# Side-chain edits in a minibinder against a bacterial response regulator

The target is a bacterial response regulator, a type of protein that relays signals in two-component systems.

Target sequence: MAHLLIADDDADLLDTLSEALIFYGHTVTRAKNGFEALDIFRTRQPALAIIDVEMPGMTGLELTRTLKQENPDFPVILITGFSHLYRPEEIFQLDIEAFLRKPLNLKELAEIVEQVLARRR

The starting design is a helical minibinder of 64 residues: SDEFLIEQYNLYKKVKREAPEKLEEALKSPEELRKIFEEAKGGPLDLSEEQMEEFYEVFKRVKQ

Predicted complex (target, then binder):
């Protein structure tokens, strides 16, 4: 059981991910963009964030970088579609817990979330 | 490309978590890096020697 932040500009996916993680026993706060996610991070102090890379304005990479500057130990799981080209250094330097490709296996996502949280208790 | 990066990152995190001493050994050469990551995956990496050398250079920079 933990409070999770999910950041994604795809409202249907945001709802689907939120419902799945709530089913697995977590509480979820949703963000539709990086600025909302940053505000939630600062005011609600979630235990972990699941962040979509492809968001307009502030990307998931920029958001993660900002979160890690404020809390280097904050656990992040990045999710991505196939339409973005990444430089390996960008990903490796973020020190995220996992990097996942869409479409997501929701049971696998929930298991990864639980593993990350368990390692930190 | 994107699939390769995703797989390599998750394998890196797996090795770092489960056998961090092997990351030091992987710094010795692209061949050691391939061997260690193939052991962690449980199968072959689908990377050319050139791709493996490029990944090795990234790995060295990150590991510092």
């Amino acid at each position: 059981m933990a409070h999770l932040l999910i950041a994604d500009d795809d409202a249907d996916l945001l709802d689907t991910l939120s419902e799945a993680l709530i089913f697995y026993g977590h509480t979820v706060t949703r963000a539709k963009n990086g600025f909302e996610a940053l505000d939630i991070f600062r005011t609600r102090q979630p235990a972990l964030a699941i962040i979509d890379v492809e968001m307009p304005g502030m990307t998931g990479l920029e958001l993660t970088r900002t979160l890690k500057q404020e809390n280097p130990d904050f656990p992040v799981i990045l999710i991505t579609g196939f339409s973005h080209l990444y430089r390996p250094e960008e990903i490796f330097q973020l020190d995220i817990e996992a990097f996942l490709r869409k479409p997501l296996n929701l049971k696998e996502l929930a298991e990864i979330v639980e593993q990350v949280l368990a390692r930190r208790r | 490309s994107d699939e390769f990066l995703i797989e390599q990152y998750n394998l890196y995190k797996k090795v770092k978590r489960e056998a961090p001493e092997k990351l030091e050994e992987a710094l010795k050469s692209p061949e050691e890096l391939r061997k260690i990551f193939e052991e962690a995956k449980g199968g072959p990496l689908d990377l050319s020697e050139e791709q493996m050398e490029e990944f090795y250079e990234v790995f060295k920079r990150v590991k510092q």

The site spans the target helix bearing Pro88, Ile91 and Phe92, its flanking loops, and the strand bearing Phe99 and Arg101. The binder meets it mainly through its first and fourth helices. All structures and effects on binding described here come from computational prediction, not laboratory measurement. Each candidate is an edited copy of the best binder so far, called the parent sequence, and is compared with it.

## 1. E3A

Under E3A, the predicted affinity hardly moves. Glu3, in the binder's first helix, lies against target Arg101 and forms a salt bridge with it, whereas alanine only grazes Ser83 and Arg101. The bridge appears dispensable, but removing it brings no gain, so Glu3 stays.

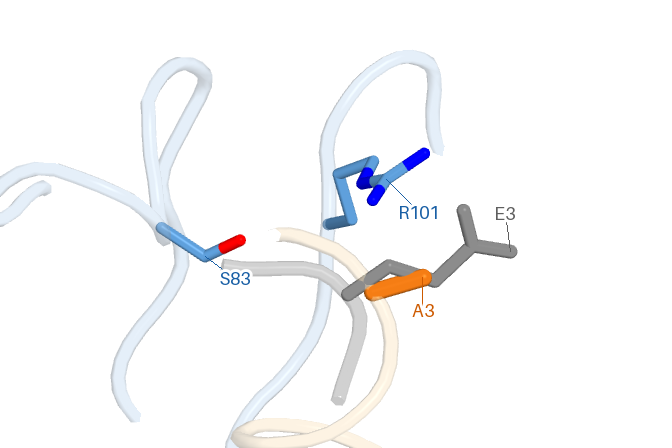
E3A near target Ser83 and Arg101, with the old side chain gray, the new one orange and target residues blue. The close-ups each come from a single predicted structure, whose polar contacts are dashed; only those that persist from model to model count as bonds in the text.

## 2. D2E

The computed affinity conferred by D2E roughly equals that of the parent sequence. In the binder's N-terminal loop, both acids rest against target Tyr86. The extra methylene finds no new partner, and the edit is set aside.

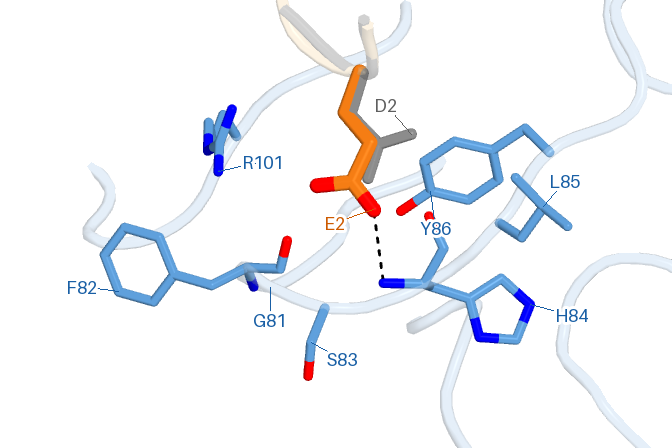
D2E beside the target's Gly81 to Tyr86 stretch and Arg101.

## 3. Y9W

Following Y9W, the modelled complex shows impaired binding. Binder Tyr9, in the first helix, nestles against target Ile91, Phe92 and Ile96 and hydrogen-bonds to the Ile96 backbone. With tryptophan, the binder cannot be placed reliably, perhaps because the larger ring cannot reproduce that fit. Tyr9 is retained.

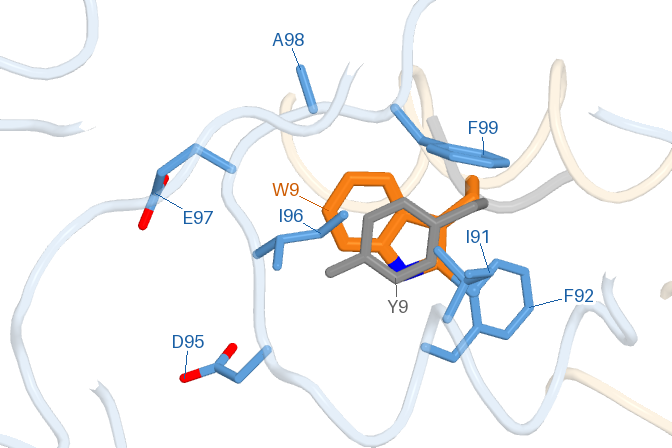
Y9W among target Ile91, Phe92, Ile96 and Phe99.

## 4. L5V and Y9M

Once L5V and Y9M are made, the binder is expected to grip the target more loosely than the parent sequence does. Binder Leu5 touches target Tyr86, Pro88, Phe92 and Phe99. Valine shortens its reach, while methionine removes the ring and hydroxyl of Tyr9. The binding geometry becomes uncertain, and either edit could be responsible. Neither is kept.

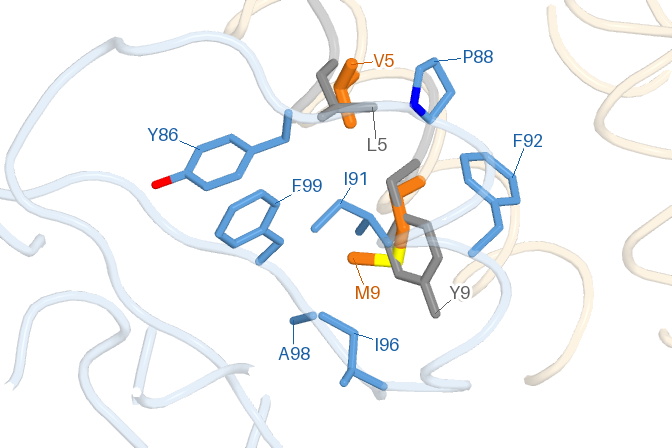
L5V and Y9M near target Tyr86, Pro88, Ile91, Phe92 and Phe99.

## 5. Y9I and V62Q

Y9I with V62Q yields a binder predicted to hold the target less firmly. Isoleucine cannot supply the side-chain hydrogen bond of Tyr9, and glutamine puts a polar group where Val62, in the binder's C-terminal loop, meets target Phe92. No dependable arrangement emerges, and both edits are dropped. Their effects are inseparable, although every replacement of Tyr9 so far is consistent with a need for tyrosine.

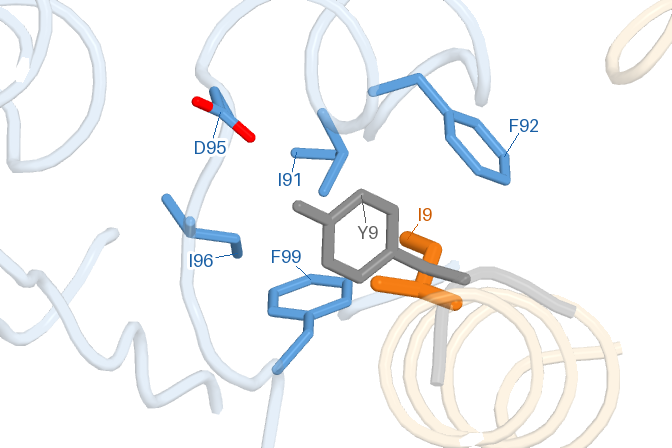
Y9I near target Ile91, Phe92 and Ile96.

## 6. D2Q

The D2Q variant's predicted affinity is higher than that of the parent sequence. Binder Asp2 touches only target Tyr86, whereas glutamine also reaches Phe82 and Leu85 and hydrogen-bonds to the Tyr86 backbone. Since the similarly sized glutamate gave no gain, the neutral amide, which can donate a hydrogen bond, probably matters more than length. This candidate becomes the parent sequence.

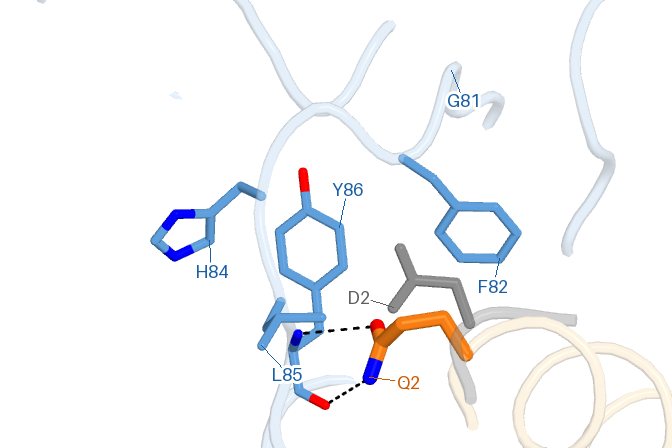
D2Q beside target Phe82, Leu85 and Tyr86.

## 7. Q2F

Under Q2F, the computed affinity moves downward. Phenylalanine might seem suited to the target's Phe82, Leu85 and Tyr86, but it is bulkier than binder Gln2 and cannot replace its hydrogen bond. The model finds no convincing placement, and Gln2 remains.

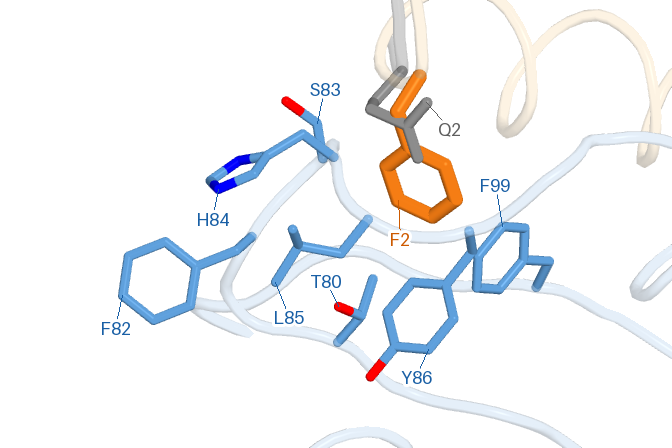
Q2F near target Phe82, Leu85, Tyr86 and Phe99.

## 8. L5R

The predicted affinity conferred by L5R trails that of the parent sequence by a wide margin. Binder Leu5 sits among target Tyr86, Pro88, Ile91, Phe92 and Phe99, and the arginine variant has no well-defined binding mode. Forcing a long, charged side chain into this hydrophobic patch is the likely cost. Leu5 is kept.

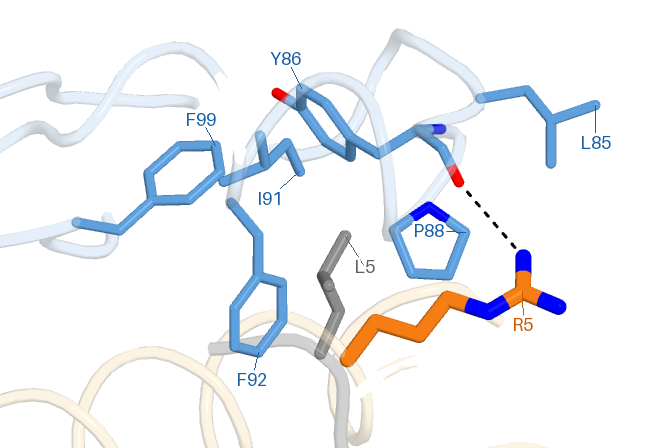
L5R among target Tyr86, Pro88, Ile91, Phe92 and Phe99.

## 9. N10M and F55Y

Following N10M and F55Y, the complex shows weaker predicted binding. Methionine lacks the amide of binder Asn10, which hydrogen-bonds to the backbone of target Phe99. Tyrosine adds a hydroxyl to Phe55, which leans on target Phe92 from the binder's fourth helix. The modelled placement is unreliable and cannot distinguish the two effects, and both edits are discarded.

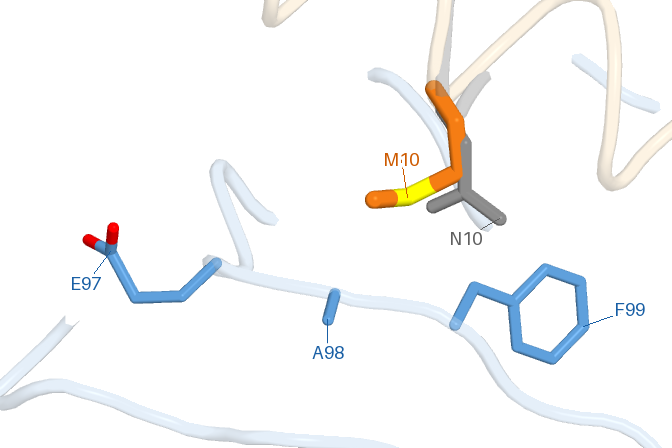
N10M beside target Glu97, Ala98 and Phe99.

## 10. R17W

Once R17W is made, the binder is expected to grip more tightly than the parent sequence does. Arg17, in the binder's first helix, brings its positive charge close to target Arg119. Tryptophan keeps that contact and presumably relieves the repulsion. Binder Lys13 also gains a salt bridge with target Glu97, while Gln2 loses its packing against target Tyr86. The edit is carried forward.

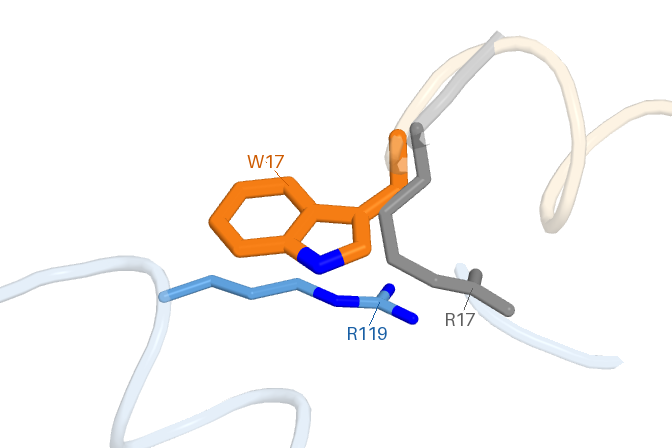
R17W next to target Arg119.

## 11. R61S

R61S yields a binder that, in the model, grips the target about as firmly as the parent sequence. Arg61, in the binder's fourth helix, forms a salt bridge with target Glu89, whereas serine makes no lasting contact. Binder Gln2 regains packing against target Tyr86 and binder Val58 reaches target Phe92, which may offset the loss. The edit is not adopted here.

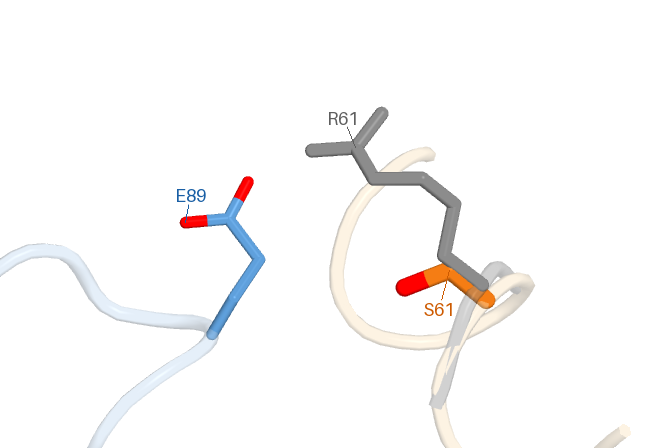
R61S next to target Glu89.

## 12. E3S

The E3S variant's computed affinity is about the same as that of the parent sequence. Binder Glu3 now touches target Phe82 as well as pairing with Arg101, while serine merely brushes Arg101. Binder Gln2 and Ile6 also lose contact with Phe82. As with alanine, the position seems tolerant, and Glu3 stays.

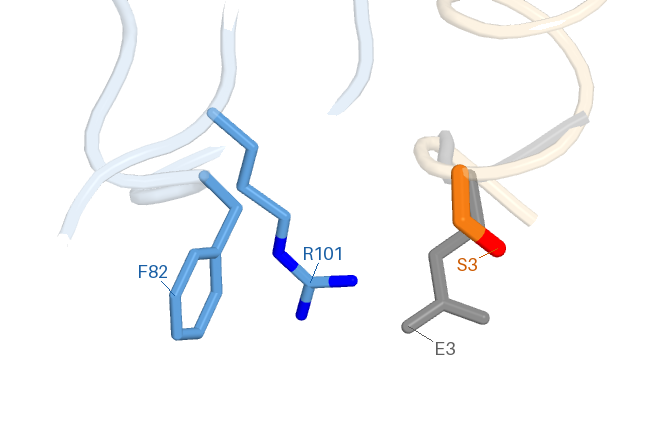
E3S near target Phe82 and Arg101.

## 13. F4W and V58A

Under F4W and V58A, the predicted affinity moves upward. In the binder's first helix, Phe4 has no persistent target contact, but the larger tryptophan reaches target Pro88. In the fourth, Ala58 keeps valine's contacts with target Pro88 and Glu89 and adds Phe92, possibly because a smaller side chain allows a closer approach. Binder Gln2 again rests on target Tyr86. Neither edit can be credited alone, and both enter the parent sequence.

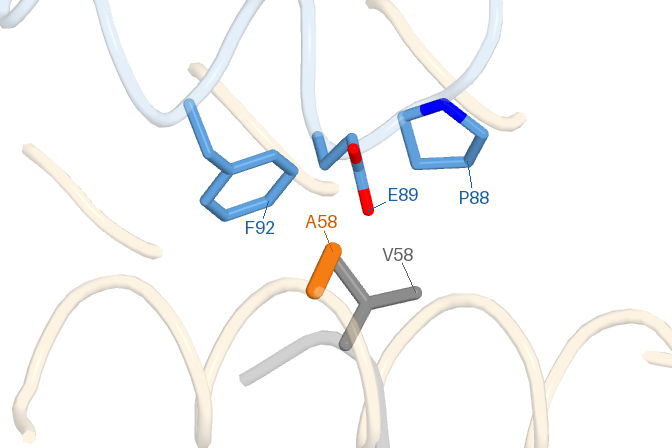
V58A against target Pro88, Glu89 and Phe92.

## 14. R61S

The computed affinity conferred by R61S far exceeds that of the parent sequence. The salt bridge to target Glu89 is again lost, but this time binder Ser61 settles against target Glu89 and Gln93, while binder Leu5 loses contact with target Tyr86. The same edit was neutral before Trp4 and Ala58 were present, so one or both may position the fourth helix to benefit from a small residue. The contacts alone do not explain so large a gain. Ser61 is carried forward.

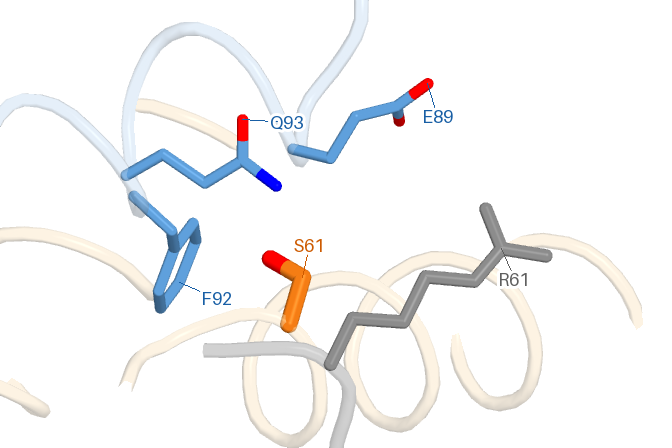
R61S near target Glu89, Phe92 and Gln93.

## 15. K13P and W17M

Following K13P and W17M, the modelled complex shows severely impaired binding and no trustworthy geometry. Binder Lys13 forms salt bridges with target Asp95 and Glu97 and a hydrogen bond to the Ile96 backbone. Proline can supply none of these and tends to break helices, while methionine removes the ring lying against target Arg119. Proline is the likelier cause, though this pairing cannot establish it. Neither edit is kept.

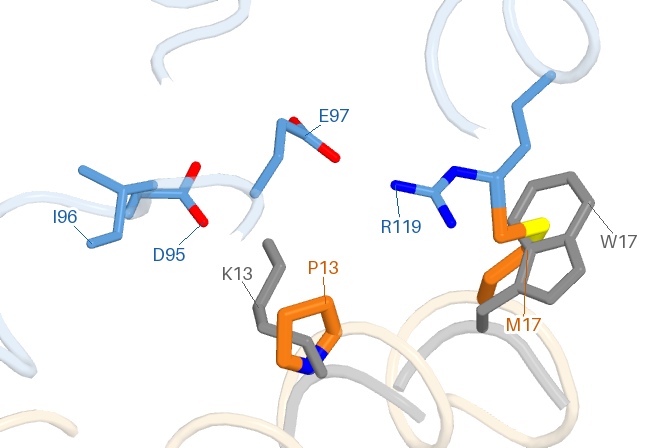
K13P and W17M near target Asp95, Ile96, Glu97 and Arg119.

## 16. Q2V

Once Q2V is made, the binder is predicted to grip more loosely than the parent sequence does. Valine touches target Tyr86 and Phe99 but gives up glutamine's contacts with Phe82 and Leu85 and its backbone hydrogen bond. Binder Leu5 picks up target Tyr86 and Ile91, while binder Ile6 loses Phe82. As with phenylalanine, hydrophobic bulk seems a poor substitute for the amide, and Gln2 stays.

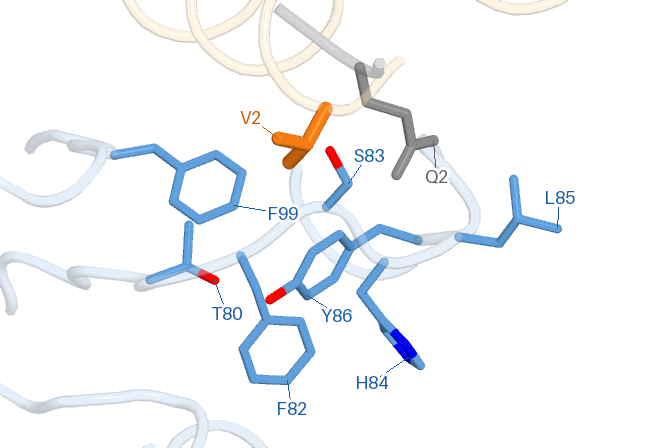
Q2V near target Phe82, Leu85, Tyr86 and Phe99.

## 17. E54K

E54K yields a binder expected to hold the target about as firmly as the parent sequence. Both glutamate and lysine only skim target Pro88 from the binder's fourth helix, so charge probably matters little at this peripheral position. Glu54 is retained.

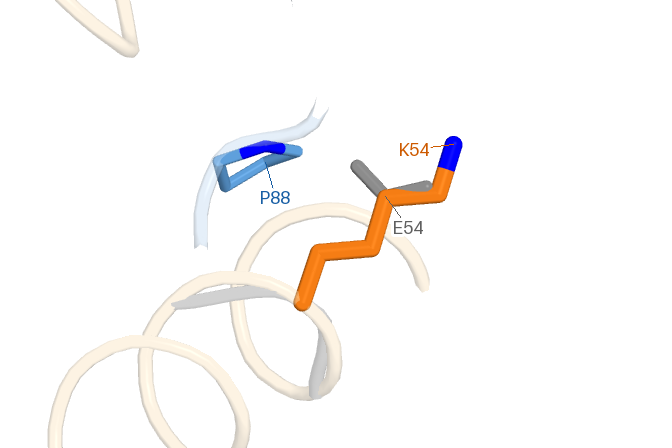
E54K next to target Pro88.

## 18. K16Y

The K16Y variant's predicted affinity is essentially that of the parent sequence. Lys16, in the binder's first helix, pairs with target Asp95, whereas tyrosine finds no steady partner. A new hydrogen bond between binder Trp17 and target Glu97 may compensate. The edit is not kept.

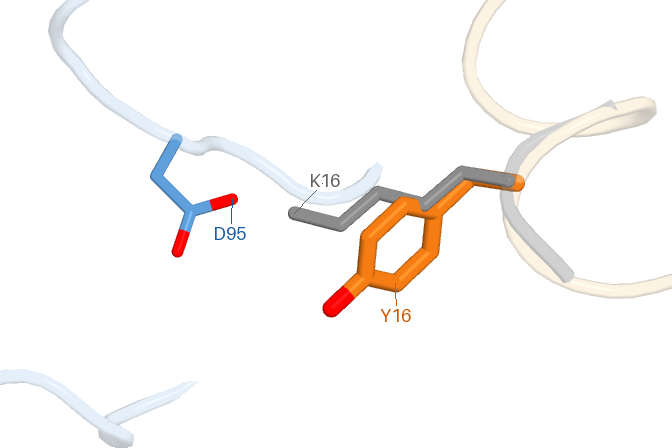
K16Y next to target Asp95.

## What the predictions favor

The best design is candidate 14, which carries D2Q, F4W, R17W, V58A and R61S. Its interface is modelled with confidence, and its predicted binding is far better than that of the starting design.

Final sequence: SQEWLIEQYNLYKKVKWEAPEKLEEALKSPEELRKIFEEAKGGPLDLSEEQMEEFYEAFKSVKQ

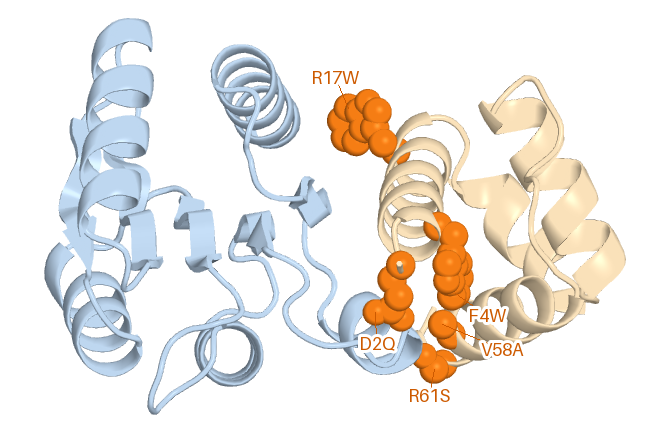
The final complex, with the target pale blue, the binder pale orange and side chains that differ from the start as orange spheres.

The predictions favor a hydrophobic center around target Pro88, Ile91, Phe92 and Phe99, met chiefly by binder Leu5 and Tyr9 and supported by Ile6, Tyr12, Phe55 and Val62. Around it, binder Gln2, Tyr9, Asn10 and Lys13 hydrogen-bond to the target backbone, and Lys13 also complements the acidic Asp95 and Glu97. The evidence for Asn10, Lys13, Phe55 and Val62 is limited to contacts and paired edits.

At the edges, the predictions favor a neutral amide at binder position 2, tryptophan over arginine at 17 opposite target Arg119, and the combination of Trp4 with small residues at 58 and 61 along the target helix. The salt bridges from binder positions 3, 16 and 61 appear individually expendable, and position 54 accepts either charge. The changes to avoid are arginine at position 5, replacement of Tyr9, hydrophobic residues at 2 and, probably, proline within the first helix.